Nanobody mutants against an archaeal SpoVT-AbrB domain-containing protein

The target was a SpoVT-AbrB domain-containing protein from Archaea.

Target sequence: MTKCYLCEQGTLIRKKVPYSLYGVYVDDFDAEVCSQCGEEFFDEQTSQKITEKVKKKGLWGLSAKTKIGRVGSTLDIRFPKRLIQFLGLKKGGEVTVYPEDKKKIVIEI

Starting nanobody, numbered sequentially rather than by an antibody scheme: QLQLVESGGGLVQAGGSMRLSCAASRNVPFNFAGWHRQAPGKQRELVAKIKSGTINYADSVKGRFTISRDNTKNTVYLQMNSLKVEDTAVYYCAAKDAIPRRLYWGQGTQVTVSS

Folding the sequences together gives this model.
């Protein structure tokens, strides 16, 4: 019996688990799941399948670097095209913007 | 190949403080990041974790240890205050990337707390 790779207390149980990313269901994949801590582990072959399906669903590369721009006497940032499409952002749509901390801004759509 | 590198361990007096760092070799988002420790003759145990924005601590370190993350430096920290002799262990960093959630381990850093 194989002990959990992280907690070393539970045993690994083979089962299919749902995989979601950014709130989007991707598929079910074969995993080893710890009976005690619930952590899920994927082997290399399954990890490749996950990456492939994530790419097919358009969920790959949604993070991007961008630069702060200037519009008149104020500043802006441009949303990357993929993020606009994923979030369904539209011109004139209202959002709420506030800081989470000195390094993070929350934009609620 | 992603690598995790721990630093900051060493010798410290009981009651003292120490900060461990775990730097990833590439800037990748993580689903999970955490610290584990193994004392001589004991099983490895979870100390602190961040998973999907939620932070958890082992009961033995609550109020004394703080886990934090700096995504701009791709680094996870463990601030350890009010150290006790029983905190003596090898401390390991663990992380799962966000896609496909592959598990990575660091090589460990020794923390020794002397009375």
């Amino acid at each position: 019996m194989t002990k959990c790779y992280l907690c070393e207390q539970g045993t690994l149980i083979r089962k299919k688990v749902p995989y979601s990313l950014y709130g989007v269901y991707v598929d079910d994949f074969d995993a080893e799941v710890c009976s005690q801590c619930g952590e899920e582990f994927f082997d290399e072959q399954t990890s490749q399948k996950i990456t492939e399906k994530v790419k097919k669903k358009g969920l790959w590369g949604l993070s991007a670097k961008t630069k702060i721009g200037r519009v008149g006497s104020t500043l802006d940032i441009r949303f990357p095209k993929r993020l606009i499409q994923f979030l369904g952002l539209k011109k004139g749509g209202e959002v709420t913007v506030y800081p989470e901390d000195k390094k993070k801004i929350v934009i609620e759509i | 190949q992603l690598q995790l590198v721990e630093s900051g361990g060493g010798l410290v007096q009981a009651g003292g403080s120490m900060r461990l760092s775990c730097a990833a070799s590439r800037n990748v988002p993580f689903n999970f990041a955490g610290w584990h420790r193994q004392a001589p003759g004991k099983q490895r145990e979870l100390v602190a974790k961040i998973k999907s924005g939620t932070i958890n601590y082992a009961d033995s370190v609550k109020g004394r240890f703080t886990i934090s993350r700096d995504n701009t430096k791709n680094t996870v920290y463990l601030q350890m205050n009010s150290l006790k002799v029983e905190d003596t262990a090898v401390y390991y960093c663990a992380a799962k990337d966000a896609i496909p959630r592959r598990l990575y381990w660091g090589q460990g850093t020794q923390v020794t707390v002397s009375s």

All structures and binding effects described here were predicted by computer, and none was measured in a laboratory.

1. Mutating the nanobody's Lys96 to His, in the CDR3 loop, was predicted to be damaging relative to the starting design. The lysine had formed a salt bridge with target Glu39 and a hydrogen bond to the backbone of target Glu40, whereas the mutant could not be placed reliably on the target. Histidine, being shorter and mostly uncharged, probably could not replace those links. The starting design remained the running best.

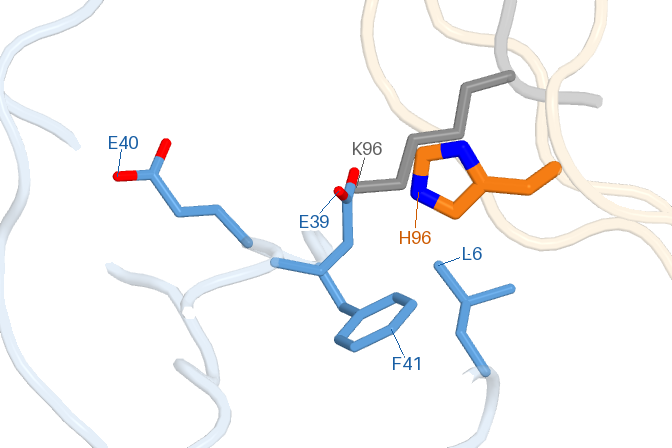
Nanobody Lys96 to His, with the old side chain in gray, the new one in orange and target Leu6, Glu39, Glu40 and Phe41 in blue. These views use one predicted model apiece and draw its polar contacts as dashes; the text counts only contacts that most of the models share.

2. Leu103 to Glu, also in CDR3, came out far behind the running best in the prediction. The leucine had rested against target Tyr5 and Phe41, and with glutamate there was no dependable model of the complex. A likely reason was the cost of stripping water from a charged group to set it against two aromatic rings.

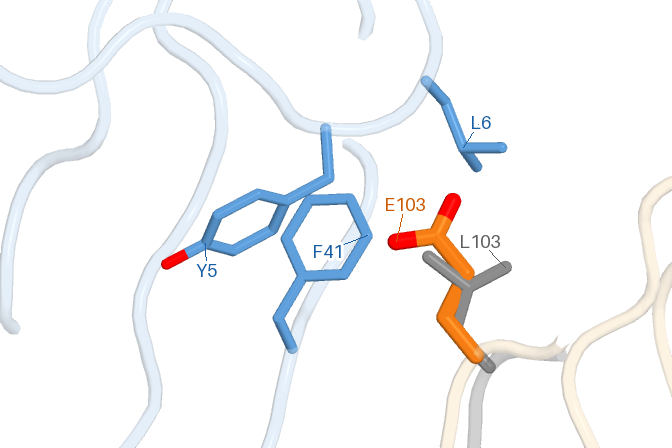
Leu103 to Glu, overlaid on the earlier design's pose, with target Tyr5, Leu6 and Phe41.

3. The CDR3 mutation Arg101 to Tyr was predicted to be damaging. Arginine had lain against target Tyr19 and Phe42 while hydrogen bonding to the backbone of target Ser20. The mutant's binding position was uncertain, which suggested that a stiff, neutral ring was a poor substitute for a flexible, positive side chain, even among aromatic neighbours.

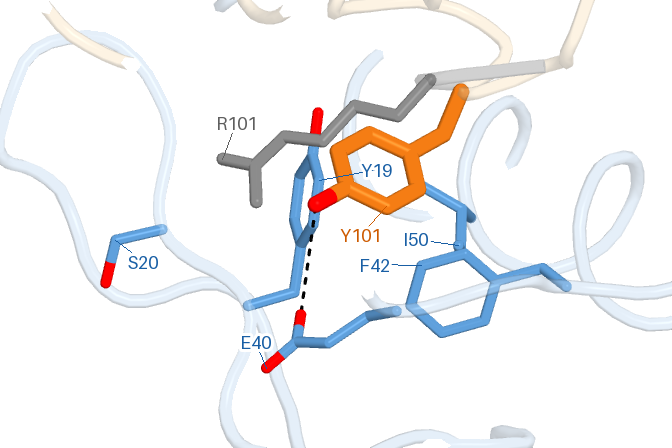
Arg101 to Tyr, with target Tyr19, Ser20, Glu40, Phe42 and Ile50.

4. Arg101 to Lys was predicted to be tolerated, coming out about level with the running best, and was not carried forward. Lysine kept the contact with target Phe42 but gave up those with Tyr19 and Ser20. Elsewhere, nanobody Lys51 gained contact with target Leu6, and nanobody Ile99 lost contact with target Trp60. Length and positive charge appeared to matter more here than arginine's exact contacts.

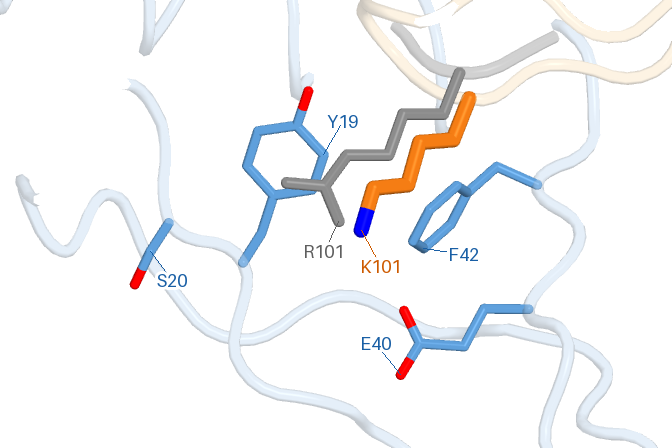
Arg101 to Lys, with target Tyr19, Ser20, Glu40 and Phe42.

5. Lys96 to Phe came out behind in the prediction. Phenylalanine had neither a charge to pair with target Glu39 nor a side-chain donor for the backbone of target Glu40, and no convincing bound arrangement emerged. Added hydrophobic surface apparently did not compensate for lysine's polar bonds.

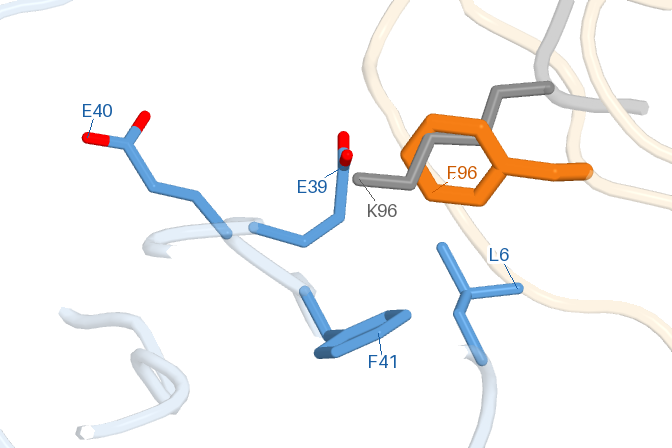
Lys96 to Phe, with target Leu6, Glu39, Glu40 and Phe41.

6. Changing Arg102 to Asn in CDR3 was predicted to be damaging. Arginine had lain alongside target Glu44 and formed a salt bridge with it, while the mutant's contacts could not be assigned with confidence. The short, neutral asparagine probably surrendered both the charge pairing and the packing, with little to offer in return.

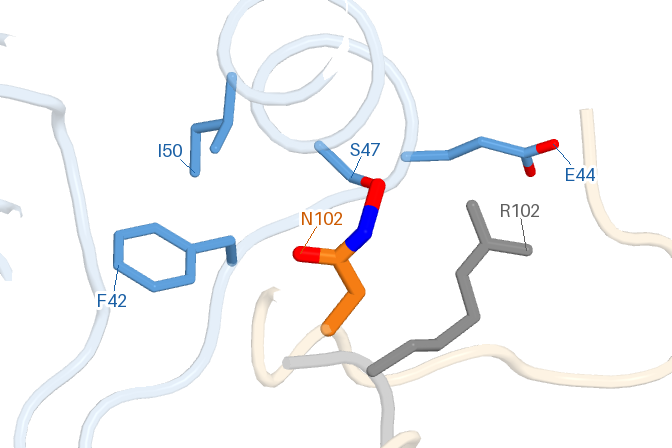
Arg102 to Asn, with target Phe42, Glu44, Ser47 and Ile50.

7. The Arg101 to Trp mutant fell behind the running best in the prediction. Arginine's contacts with target Tyr19, Ser20 and Phe42 gave way to a poorly defined complex. Tryptophan could in principle both stack and donate a hydrogen bond, so its rigid bulk or lack of charge may have been the obstacle.

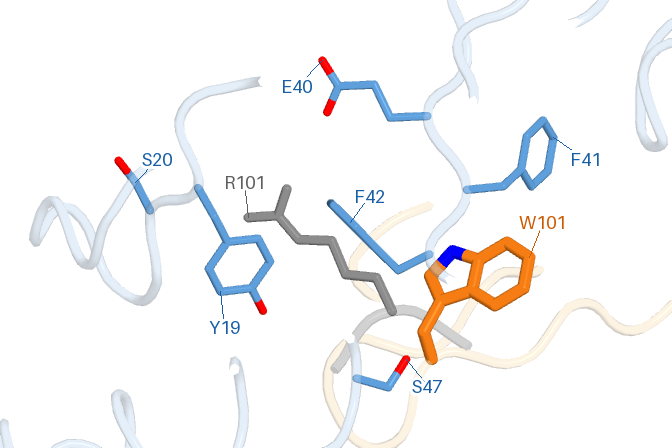
Arg101 to Trp, with target Tyr19, Ser20, Glu40, Phe41, Phe42 and Ser47.

8. Lys96 to Trp was predicted to be damaging. It removed the amino group that had engaged target Glu39 and the Glu40 backbone, and the nanobody's placement became unreliable. Histidine, phenylalanine and tryptophan all pointed to a need for lysine's charge, although all three introduced rings, so shape could also have contributed.

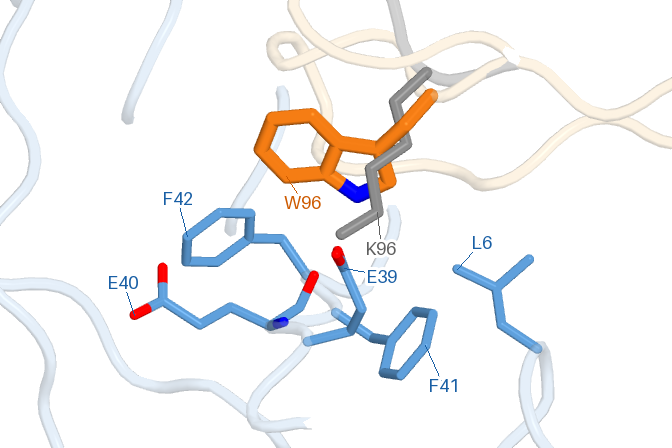
Lys96 to Trp, overlaid on the earlier design's pose, with target Leu6, Glu39, Glu40, Phe41 and Phe42.

9. With Leu103 to Ser, the nanobody came out behind in the prediction. The small, polar serine probably could not cover target Tyr5 and Phe41 as leucine had, though the model was too uncertain to show its contacts. Because serine is neutral, the result suggested that this position was sensitive to more than charge.

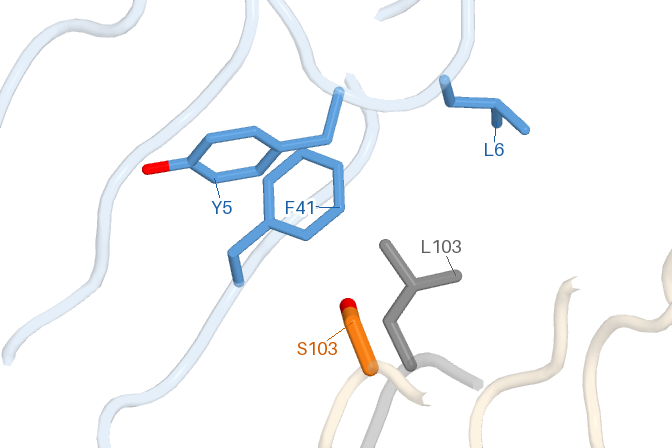
Leu103 to Ser, with target Tyr5, Leu6 and Phe41.

10. Leu103 to Val was predicted to be damaging. Valine preserved the hydrophobic character but yielded no trustworthy bound structure. One carbon shorter and branched closer to the backbone, it may have been unable to reach target Tyr5 and Phe41, the rings that leucine had touched.

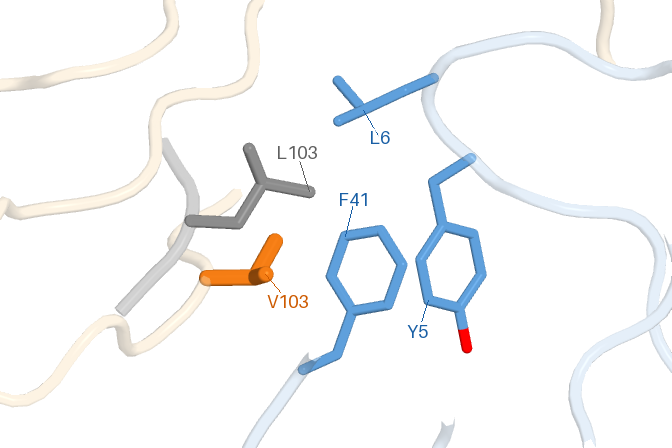
Leu103 to Val, with target Tyr5, Leu6 and Phe41.

11. Mutating Leu103 to Asp left the design behind the running best in the prediction. A short, acidic side chain replaced leucine's nonpolar contact with target Tyr5 and Phe41, and the binding geometry was left unresolved. As with glutamate, a carboxylate seemed ill suited to this patch, although the predicted setback was smaller.

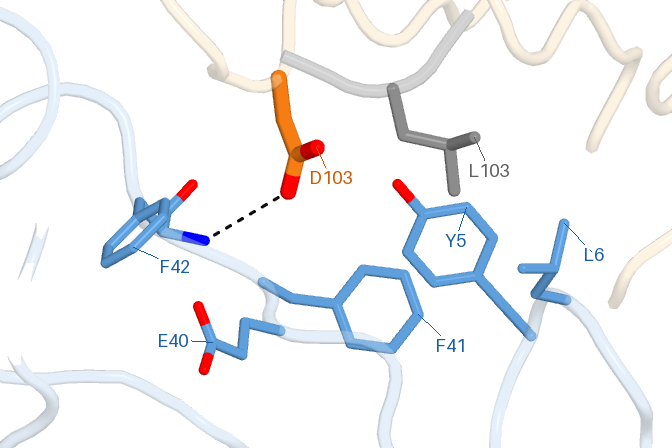
Leu103 to Asp, with target Tyr5, Leu6, Glu40, Phe41 and Phe42.

12. Leu103 to Gly was predicted to be damaging. Glycine left no side chain to meet target Tyr5 and Phe41, and the complex could not be modelled with confidence. It may also have loosened the loop, but the loss of leucine's hydrophobic fit was the simplest explanation common to the mutants at this position.

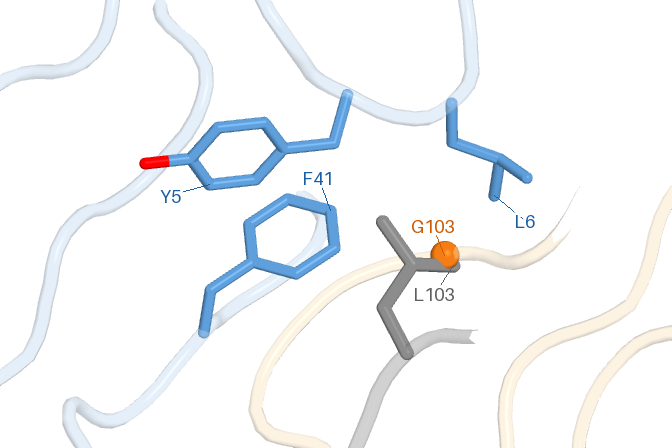
Leu103 to Gly, with target Tyr5, Leu6 and Phe41.

13. Arg101 to Phe came out behind in the prediction, leaving the starting design as the running best. Where arginine had engaged target Tyr19, Ser20 and Phe42, phenylalanine gave no well-defined interface. Together with the tyrosine, tryptophan and lysine results, this suggested that the site preferred a flexible cation to another aromatic ring.

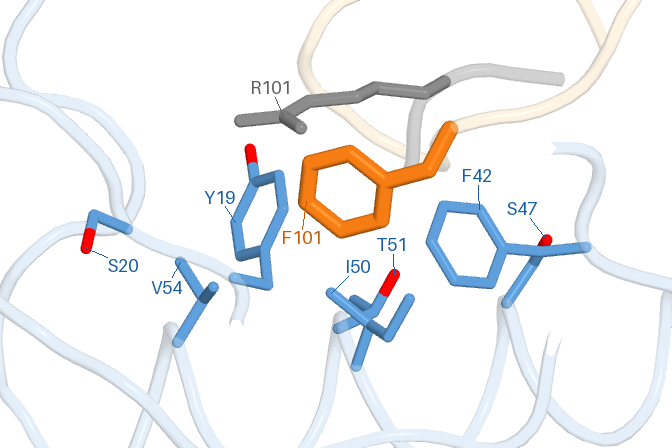
Arg101 to Phe, with target Tyr19, Ser20, Phe42, Ser47, Ile50, Thr51 and Val54.

14. Arg102 to Tyr was predicted to be advantageous, and this mutant became the running best. The salt bridge with target Glu44 disappeared, but tyrosine still lay against that residue and also reached target Asp43 and Ser47. Nanobody Lys51 gained contact with target Leu6, while nanobody Arg101 lost its hydrogen bond to target Ser20. Broader packing at the start of the target helix seemed to outweigh the lost charge pair, an exchange that the smaller asparagine presumably could not make.

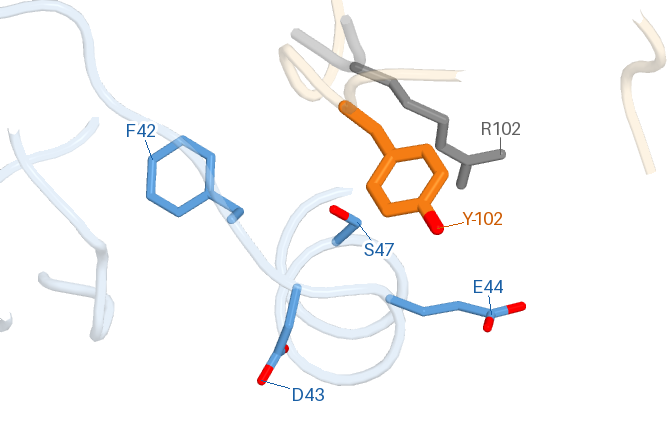
Arg102 to Tyr, with target Phe42, Asp43, Glu44 and Ser47.

15. Arg101 to Val, made on the design carrying Tyr102, was predicted to be damaging. In that running best, arginine had touched target Tyr19 and Phe42 and formed a salt bridge with target Glu40. The mutant had no reliable placement, plausibly because valine lacked both the reach and the charge for those interactions.

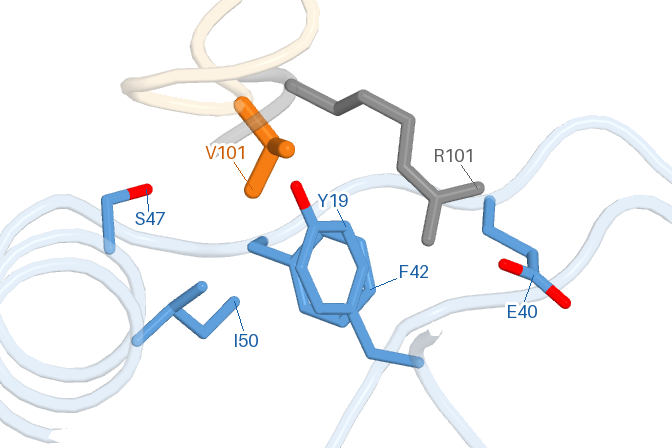
Arg101 to Val, with target Tyr19, Glu40, Phe42, Ser47 and Ile50.

16. Ser52 to Asp, in CDR2, came out ahead in the prediction and joined Tyr102 in the running best. Neither serine nor aspartate made a persistent contact with the target, so the contacts did not explain the gain.

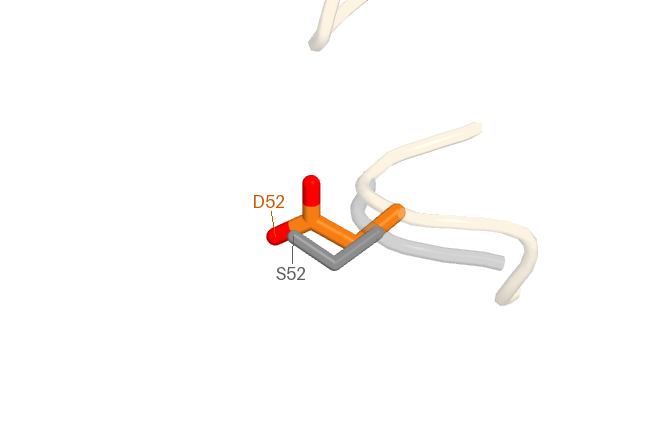
Ser52 to Asp, with no target residue near enough to be drawn.

17. The mutation Arg101 to Glu was predicted to be severely damaging and was not retained. Arginine had rested against target Tyr19 and Phe42, whereas glutamate kept only Phe42 and brought its negative charge close to target Glu39. The backbone of nanobody Pro100 also lost a hydrogen bond to target Tyr19. Repulsion from this acidic strand was a likely cause, consistent with lysine being tolerated and neutral residues costing less than glutamate.

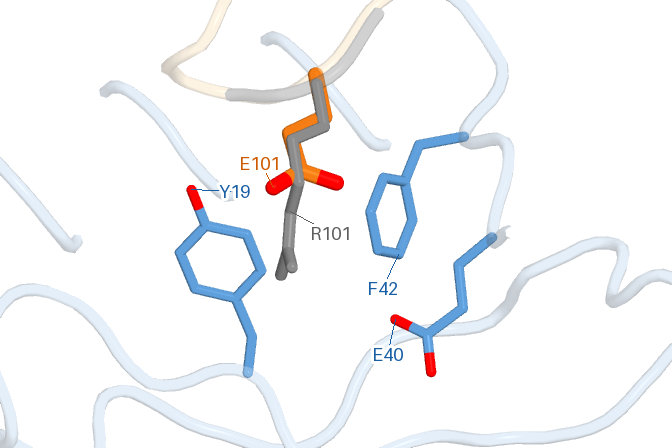
Arg101 to Glu, with target Tyr19, Glu40 and Phe42.

18. Pro100 to Val, in CDR3, was predicted to be advantageous and was carried forward with Asp52 and Tyr102. Valine kept proline's packing against target Ser47 and Ile50, while this position's backbone hydrogen bond moved from target Tyr19 to Ser47. The backbone of nanobody Ile99 took up a bond to target Tyr19, nanobody Arg101 formed a backbone-to-backbone hydrogen bond with target Phe42, and nanobody Lys96 added packing against target Glu39. In exchange, nanobody Ile99 and Tyr102 lost contact with target Trp60 and Ser47, respectively. Removing proline's ring may have freed the loop to settle into better hydrogen bonding.

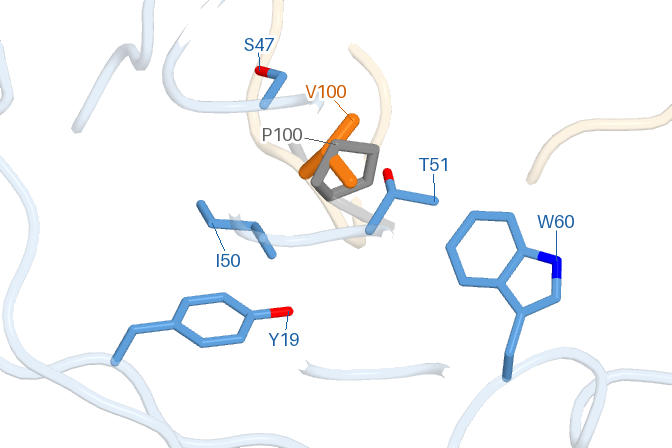
Pro100 to Val, with target Tyr19, Ser47, Ile50, Thr51 and Trp60.

19. Tyr102 to Trp came out behind the running best in the prediction, so tyrosine stayed. Tryptophan kept the contacts with target Asp43 and Glu44 and added one with target Phe42, so lost contacts did not account for the result. The larger ring may have fitted less comfortably, or tyrosine's hydroxyl may have mattered.

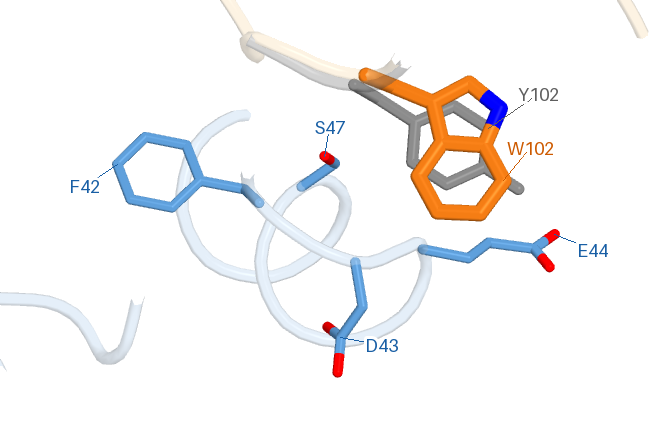
Tyr102 to Trp, with target Phe42, Asp43, Glu44 and Ser47.

The best design overall combined Ser52 to Asp, Pro100 to Val and Arg102 to Tyr. It came out far ahead of the starting design in the prediction, and its interface was modelled with confidence.

Final nanobody sequence: QLQLVESGGGLVQAGGSMRLSCAASRNVPFNFAGWHRQAPGKQRELVAKIKDGTINYADSVKGRFTISRDNTKNTVYLQMNSLKVEDTAVYYCAAKDAIVRYLYWGQGTQVTVSS

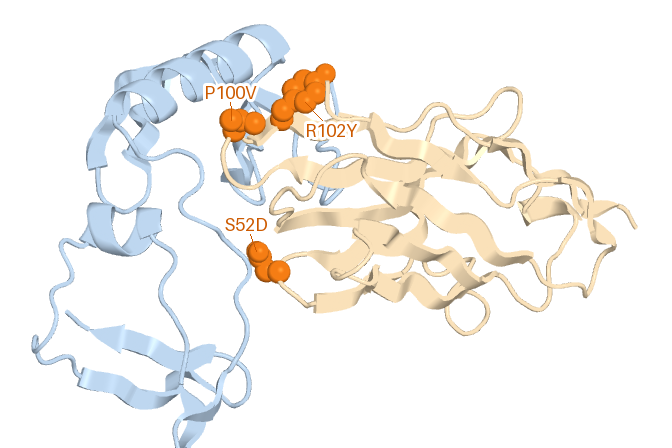
The whole final complex, with the target in pale blue, the nanobody in pale orange and the side chains that differ from the start as orange spheres.

The predictions favored an interface carried mainly by CDR3, with positive charge facing the target's acidic Glu39 and Glu40. That meant lysine at nanobody position 96 and a long, positive side chain at 101, where arginine also lay against target Tyr19 and Phe42 and lysine was tolerated in the starting design. They favored leucine at 103 against target Tyr5 and Phe41, tyrosine at 102 against target Asp43 and Glu44, and valine over proline at 100 against target Ser47 and Ile50. Aspartate was preferred to serine at nanobody position 52, for reasons the contacts did not reveal.

Other nanobody residues supported the final modelled interface but were never varied. Phe32, Lys49 and Lys51 met target Leu6, and Lys51 also paired with target Glu39. Nanobody His36 and Trp105 met target Tyr5, nanobody Leu46 met target Glu8, and nanobody Ile99 met target Tyr19 and Leu21.

On the nanobody, the predictions disfavored rings at 96, aromatic residues or valine at 101, asparagine or tryptophan in place of the residues they were compared with at 102, and smaller or polar residues at 103. Above all, they argued against glutamate at 101 or 103, which put negative charge beside the target's acidic strand or against its aromatic patch.